Minibinder against the rRNA maturation RNase YbeY: interface edits and their modelled effects

The binder covers a mixed patch of its target, the rRNA maturation RNase YbeY from Candidatus Roizmanbacteria. Part of the patch is a helix face that carries basic residues at one end and greasy and aromatic ones at the other. Beside it run exposed strand edges, a second short stretch of basic helix, and loops with aromatic and acidic side chains. YbeY is a conserved bacterial metal-dependent endoribonuclease that takes part in ribosomal RNA processing. The structures here are predicted models, and the binding outcomes are computed from those models too; nothing has been measured in the lab.

Target sequence: MTMLKIYFTSDSRYKIDKKFVKKYLASCWQARNLPSGALSIAFVGSRKARVLAKQYLNDDVEHPILTFPYLSHVRAFPQEKEALQGEIVICYPQVSLYAADKNQEINKVISHFIDHSLTIMASQRQKG

Starting binder, a 64-residue helical minibinder: MTTIEAVEEYHRQHGVPGPFALTMALMLEDQPDAESARRFLRDNADDLSPLAKAMIRYAIRKLQ

Structure prediction before any mutation:
Amino acid sequence: MTMLKIYFTSDSRYKIDKKFVKKYLASCWQARNLPSGALSIAFVGSRKARVLAKQYLNDDVEHPILTFPYLSHVRAFPQEKEALQGEIVICYPQVSLYAADKNQEINKVISHFIDHSLTIMASQRQKG
Amino acid sequence: MTTIEAVEEYHRQHGVPGPFALTMALMLEDQPDAESARRFLRDNADDLSPLAKAMIRYAIRKLQ
């Protein structure tokens, strides 16, 4: 059984169903046979998403999802007991726009974004 | 010293992943002072990783 510790951060203005997010993430992680460790997920606004994209993707696009896999070279730090396997950053305004455009519930859209991110995460690990 | 500068200093000293450090710095920029940042840390302690908490504590010390 894969053991994943999920850390969560969100801009306080967003109402996020943390239990749903953590449960869905853990289920998808296990289904993809990704390695045990820790994962950080953050929900941010448009400005923060653009700052991260500018710095790490070198573009000015407001990405709905930013996926940062921390591959085998990322080790447990003295303060951490589990290896930090990656970080997912979700732009909540983009979740809201997608949900309105597709007439879908917020949690359904978040689940789609998580699936997309973990597909990227899994792809990067197969290449390493 | 700004929040980003404090987190960048922590990154240089302890080698944390860049995107992780920047995400935390951006969350702290919403906190107008050290007391607000301490409240953020307290309110989110159960969801934050030990590494994130160490970075936030470091940043708070530099903001005082």

In the starting model, binder helix 2 lies at the center of the interface. Its L22 and L26 pack against target V51, L52, Q55 and Y56, while E29 and D30 form salt bridges with target R47 and K48. At the start of the helix, P19 and F20 sit against target Y56, F68 and Y70, and the backbones of G18 and F20 hydrogen bond to the target. Further along the binder, D47 pairs with target K18 and K22, and the loop and helix after it reach target Y7, F77 and E80. Below, each mutant is compared with the template, meaning the best design so far, which at first is the starting binder.

The first mutant is L22M + M27I + F40Y. In the template, L22 on helix 2 packs on target L52, Q55 and Y56; M27 on the same helix packs on T9, S10 and K48; and F40 on helix 3 only grazes T9. Predicted affinity is higher, and this mutant becomes the template. M22 keeps all three of the old leucine's contacts, I27 now sits against S10 and D11, and the Y40 side chain hydrogen bonds to the backbone of S10. That added polar contact is a plausible contributor, but the three edits were made together and can't be ranked.

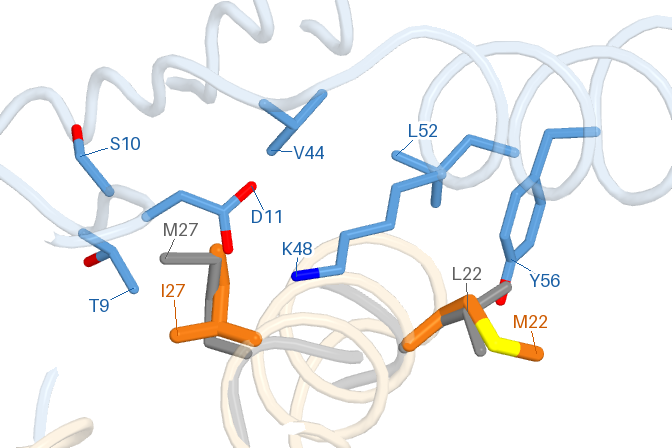
Close-up of M27I and L22M, with the old side chains gray, the new ones orange and target residues T9, S10, D11, V44, K48, L52 and Y56 blue. Throughout, dashed lines are the polar contacts of just the one model drawn; only those that persist from model to model count as bonds in the text.

Next is L48E, in the loop between helices 3 and 4, where L48 packs on target T9. This mutant underperforms the template in silico, and the template stays. E48 still packs on T9 and even adds a hydrogen bond to it, yet contacts from M22, L26 and I27 on helix 2 thin out. One likely reason is that a charged side chain pays a cost for leaving water that a single hydrogen bond doesn't repay.

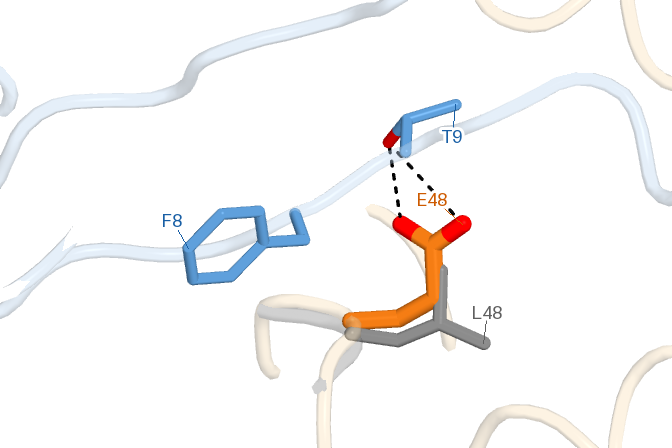
Close-up of L48E beside target residues F8 and T9.

The mutant G18M + I27H changes both ends of helix 2. G18 touches the target only through its backbone, which hydrogen bonds to Y56, while I27 packs on S10 and D11. Predicted affinity drops by a wide margin, so the template is kept. M18 retains the backbone hydrogen bond and gains packing on Y56, and H27 rests on T9 and S10. Contact counts alone would not foretell such a drop. Swapping a greasy isoleucine for a polar histidine may be part of it, though the pair can't be separated.

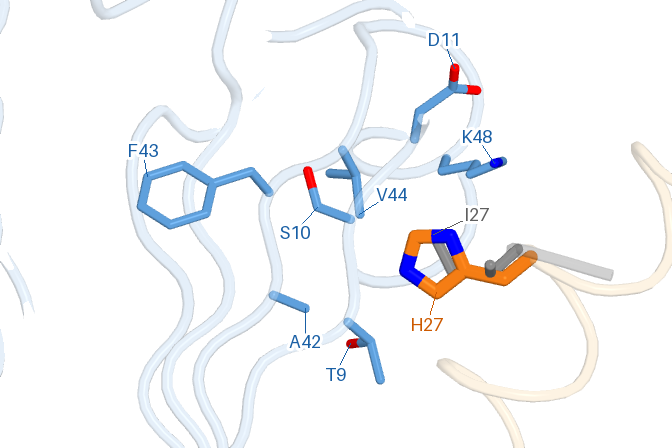
Close-up of I27H with target residues T9, S10, D11, A42, F43, V44 and K48.

I27Y + L51I + A54V returns to position 27 and adds two edits on helix 4. In the template I27 packs on target S10 and D11, L51 on A76, and A54 on F77. The mutant is far weaker by prediction, and the template doesn't change. Y27 actually touches more of the target, reaching T9, S10, V44 and K48 and hydrogen bonding to the backbone of F43; I51 and V54 both pack on F77. Meanwhile P19, F20 and M22 each lose a contact. Perhaps the bulky tyrosine is accommodated at its neighbors' expense, but the helix 4 edits could equally share the blame.

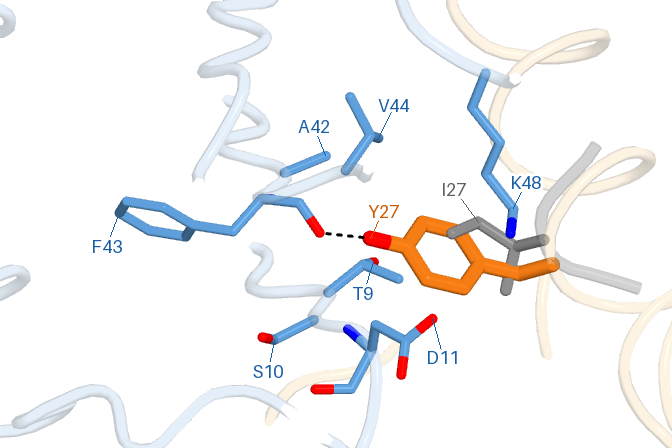
Close-up of I27Y with target residues T9, S10, D11, A42, F43, V44 and K48.

A single edit, E29Q, tests a charge on helix 2, where E29 forms a salt bridge with target R47. In silico the mutant underperforms, and the template carries on. Q29 has no lasting contact with the target, and a few contacts from M22, L26 and I27 go as well. Glutamine is nearly the same size as glutamate but neutral, so the lost charge attraction to R47 is the likeliest explanation.

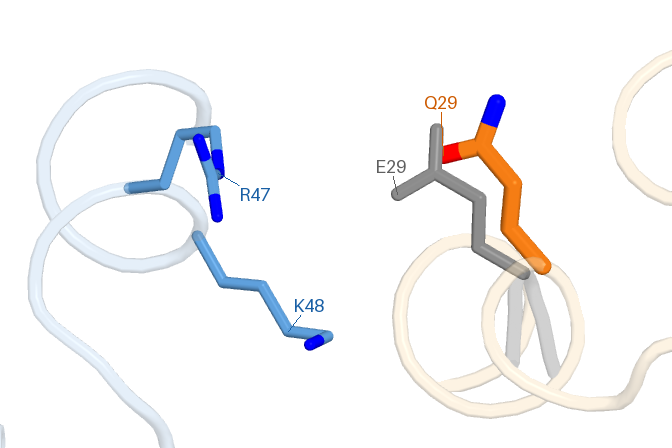
Close-up of E29Q with target residues R47 and K48.

Three positions change in P19L + S49A + L51M. P19, in the first turn of helix 2, packs on target Y56, F68 and Y70; S49, in the loop before helix 4, packs on Y7; L51 packs on A76. Predicted affinity is much lower, and the template remains. L19 finds L52 and E87 and gains a backbone hydrogen bond to Y56, but it gives up Y70. A49 stays on Y7, and M51 moves to F77 and P78. Nearby, F20 loses its backbone hydrogen bond to Y70 and its packing on L84. Proline is more rigid than leucine, so the start of the helix may be less well held, but the edits were not tested apart.

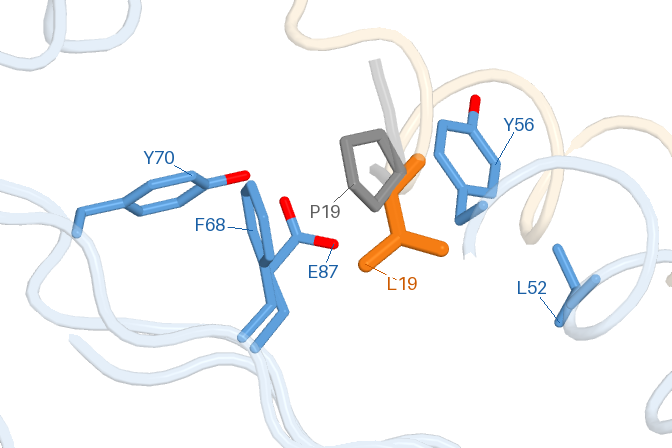
Close-up of P19L with target residues L52, Y56, F68, Y70 and E87.

In H11A + M24L, H11 at the end of helix 1 has no steady contact with the target, and M24 on helix 2 packs on T9. This mutant outperforms the template in silico and replaces it. A11 is still clear of the target, and L24 touches T9 only lightly. I27 gains V44 but loses D11, and the T23 hydrogen bond to E87 disappears. The contacts do not account for the gain, and nothing shows which edit brings it.

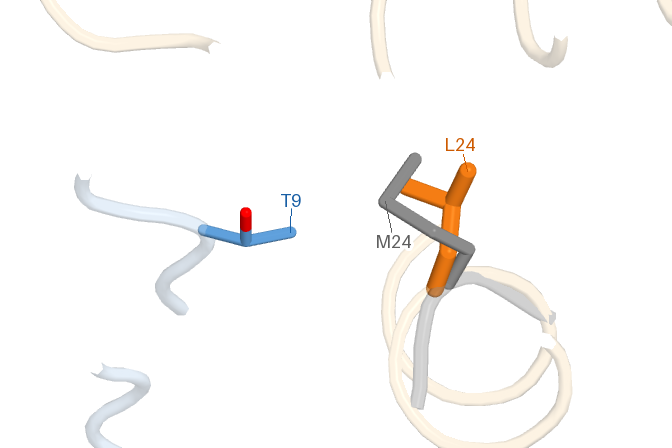
Close-up of M24L with target residue T9.

M22W + S49I follows. M22 packs on target L52, Q55 and Y56, and S49 packs on Y7. The mutant has lower predicted affinity than the template, which is retained. W22 holds on to Q55 and Y56 but trades L52 for V51, I49 adds A76 to Y7, and L26 loses its backbone hydrogen bond to K48. Tryptophan's bulk may fit poorly against this helix face; the isoleucine in the loop is an equally open suspect.

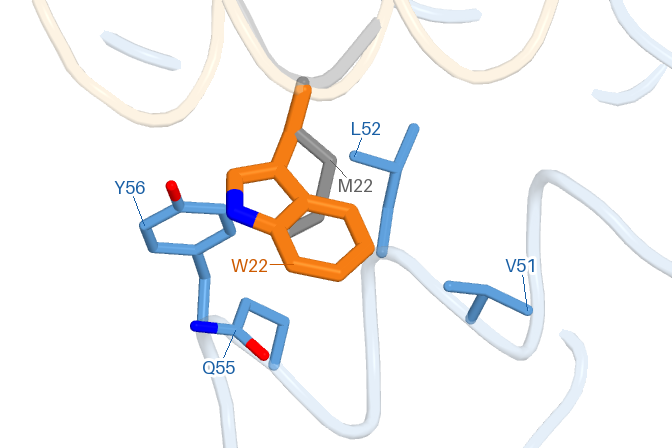
Close-up of M22W with target residues V51, L52, Q55 and Y56.

The edit I4F lies on helix 1, away from the interface, where I4 has no steady contact with the target. Predicted affinity is higher, and the mutant becomes the template. F4 does not touch the target either, and no other contact changes. The interface therefore offers no explanation. A larger aromatic side chain might help the binder's own packing, but that is a guess.

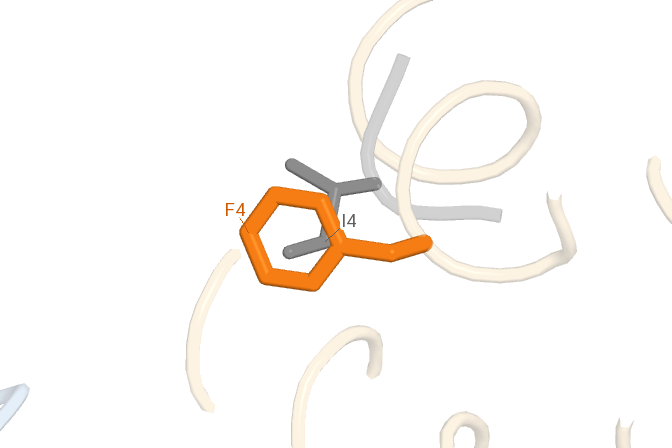
Close-up of I4F, where no target residue is close enough to be drawn.

G18F + F20N + L51W combines two edits at the start of helix 2 with one on helix 4. G18 gives its backbone hydrogen bond to Y56. F20 packs on S40, Y70, L84 and E87 and hydrogen bonds through its backbone to Y70 and E87. L51 packs on F77, with a backbone hydrogen bond to E80. The mutant underperforms in silico, leaving the template in place. All the backbone bonds of residues 18 and 20 survive, and N20 adds a hydrogen bond to S40 but loses its packing. W51 spreads over A76, F77 and P78 and hydrogen bonds to the backbone of R75 and A76, while its own backbone bond to E80 is gone. Small, polar asparagine is a poor stand-in for a greasy ring, which may outweigh what tryptophan gains, though the trio can't be untangled.

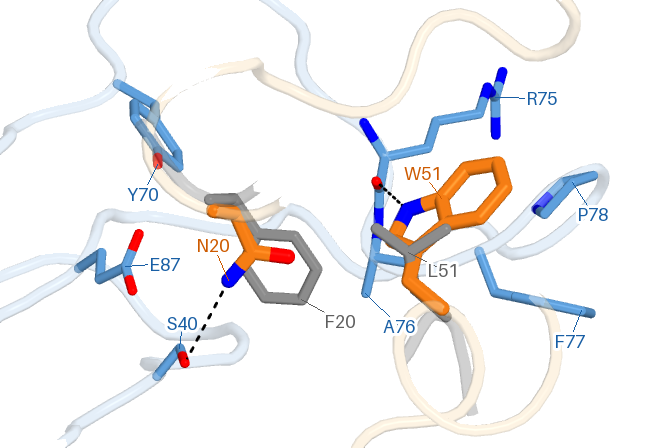
Close-up of F20N and L51W with target residues S40, Y70, R75, A76, F77, P78 and E87.

M22E puts a charge where M22 packs on target L52, Q55 and Y56. Predicted affinity is essentially unchanged, and the template is kept. E22 still packs on all three residues, with only small shifts around P17, P50 and L51. The carbon-rich part of glutamate's side chain can probably do much of methionine's work here.

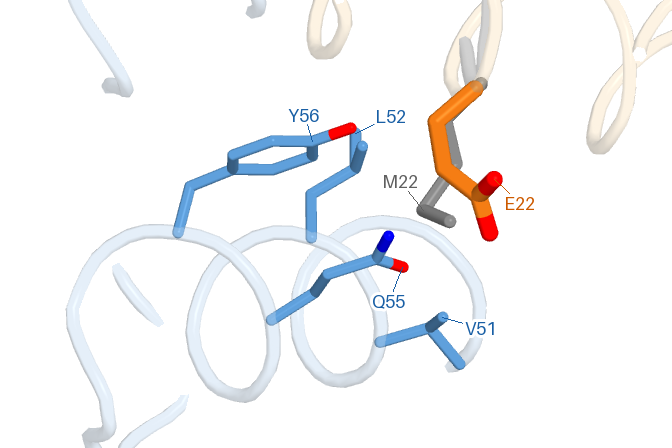
Close-up of M22E with target residues V51, L52, Q55 and Y56.

The mutant P17W + L26E + L48F touches three parts of the interface. P17, in the loop before helix 2, packs on target Y70 and F77; L26 packs on K48, V51 and L52 and has a backbone hydrogen bond to K48; L48 packs on T9. By prediction this mutant is far weaker than the template, which stands. W17 leaves Y70 and F77 and only skims Y56. E26 gains a salt bridge with R47 and keeps its backbone bond but loses L52, and F48 makes only loose contacts with Y7, F8 and T9. A charge in place of leucine beside V51 and L52 is a reasonable suspect, but so is either of the other edits.

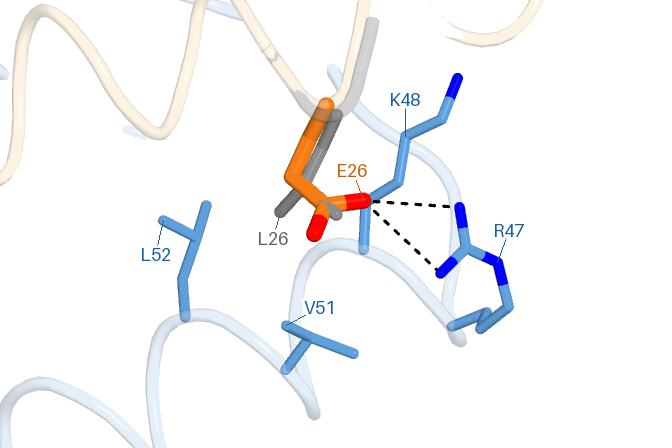
Close-up of L26E with target residues R47, K48, V51 and L52.

G18Y tests the glycine position alone; G18 meets the target through its backbone hydrogen bond to Y56. The mutant comes out with lower predicted affinity, and the template is unchanged. The backbone bond persists, but the tyrosine side chain finds no steady partner of its own, and P17 and P50 shift slightly. A large side chain seems to bring bulk here without a matching benefit.

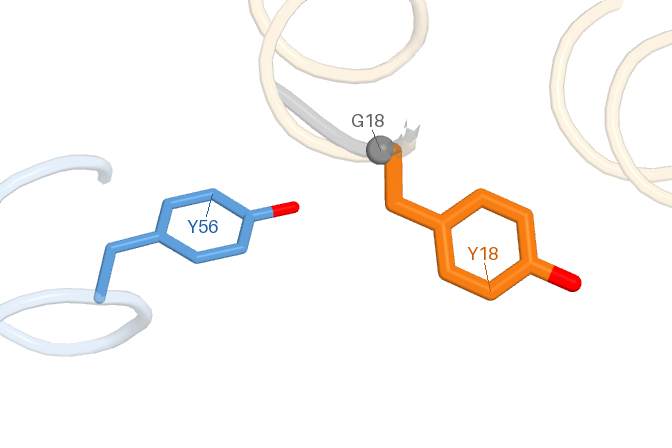
Close-up of G18Y with target residue Y56.

With F20M, a flexible side chain replaces a ring that packs on S40, Y70, L84 and E87, at a residue whose backbone hydrogen bonds to Y70 and E87. The mutant performs level with the template in silico, so the template stays. M20 keeps both backbone bonds and its packing on L84 and E87, though S40 and Y70 are released. Methionine is also greasy and fairly large, which probably covers most of the loss.

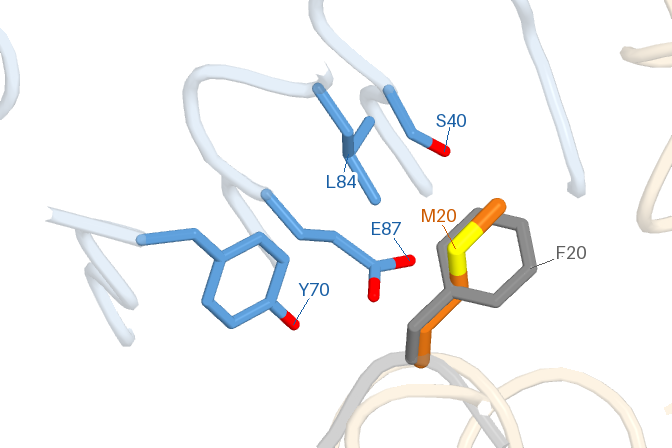
Close-up of F20M with target residues S40, Y70, L84 and E87.

F20P alters the same residue, with the same packing and backbone bonds at stake. This time predicted affinity is lower than the template's, and the edit is not carried forward. P20 packs only on Y70, both backbone hydrogen bonds are lost, and P17 lets go of Y70. Proline is smaller and its backbone is less able to hydrogen bond, so both kinds of contact probably suffer.

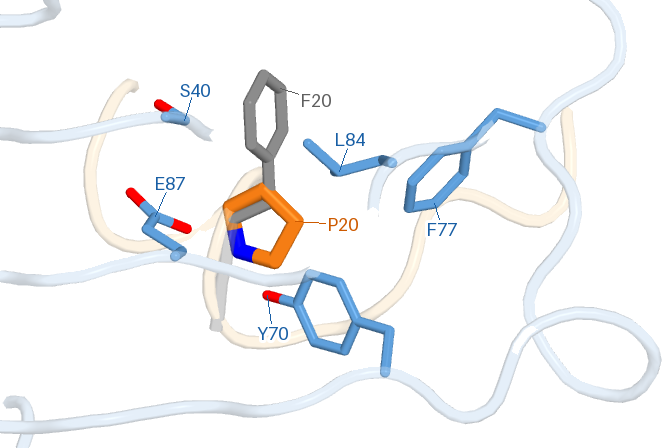
Close-up of F20P with target residues S40, Y70, F77, L84 and E87.

The last mutant is L26F + D30H. L26 packs on K48, V51 and L52 and hydrogen bonds to K48 through its backbone; D30 forms a salt bridge with K48, although it also lies near the like-charged D11. Predicted affinity falls steeply, and the template holds. F26 keeps every contact of the leucine, whereas H30 makes only faint contact with D11 and K48. E29 picks up a salt bridge with K48, while P19 and F20 each lose a contact. Losing the aspartate's negative charge beside a lysine is the likelier cause, but the phenylalanine can't be cleared.

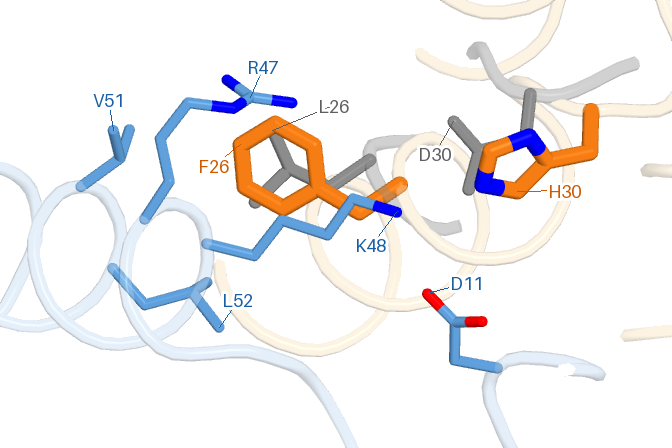
Close-up of L26F and D30H with target residues D11, R47, K48, V51 and L52.

The best design overall is the I4F mutant, which also carries L22M, M27I, F40Y, H11A and M24L. Its predicted affinity is far higher than the starting binder's, and its modelled interface is confident.

Final binder sequence: MTTFEAVEEYARQHGVPGPFAMTLALILEDQPDAESARRYLRDNADDLSPLAKAMIRYAIRKLQ

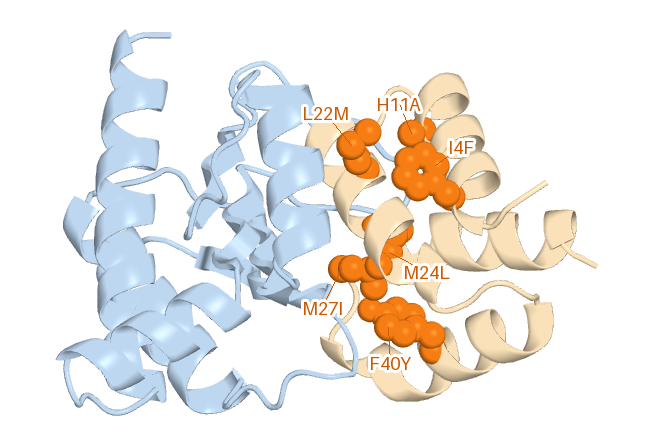
The whole final complex, with the target pale blue, the binder pale orange and the side chains that differ from the start shown as orange spheres.

What this target wants, as far as the predictions go, is a helix that is greasy in the middle, acidic near the basic residues and closely fitted at its start. Binder residue 26 faces target V51 and L52, and the predictions favor leucine there; glutamate and phenylalanine appear only in much weaker mutants, always with other edits. Position 22, facing L52, Q55 and Y56, is more forgiving: methionine and glutamate score alike, while tryptophan is doubtful. At 27, near T9, S10 and V44, a mid-sized greasy residue such as isoleucine looks safer than histidine or tyrosine, though neither was tried alone.

Acidic side chains belong opposite target R47 and K48. Glutamate at 29 has the clearest support, since neutralizing it alone costs predicted affinity; aspartate at 30 is probably worth keeping too. At the start of the helix, glycine at 18 is favored over a bulky side chain, most clearly over tyrosine. Position 20 does well with phenylalanine or methionine, provided its backbone keeps its bonds to target Y70 and E87, so proline should be avoided. Prolines 17 and 19 are best left alone, although the evidence comes only from combined edits. At 48, against T9, leucine is preferred to glutamate. Finally, extra contacts are no guarantee of a better prediction, and an edit far from the target, such as I4F, can still help.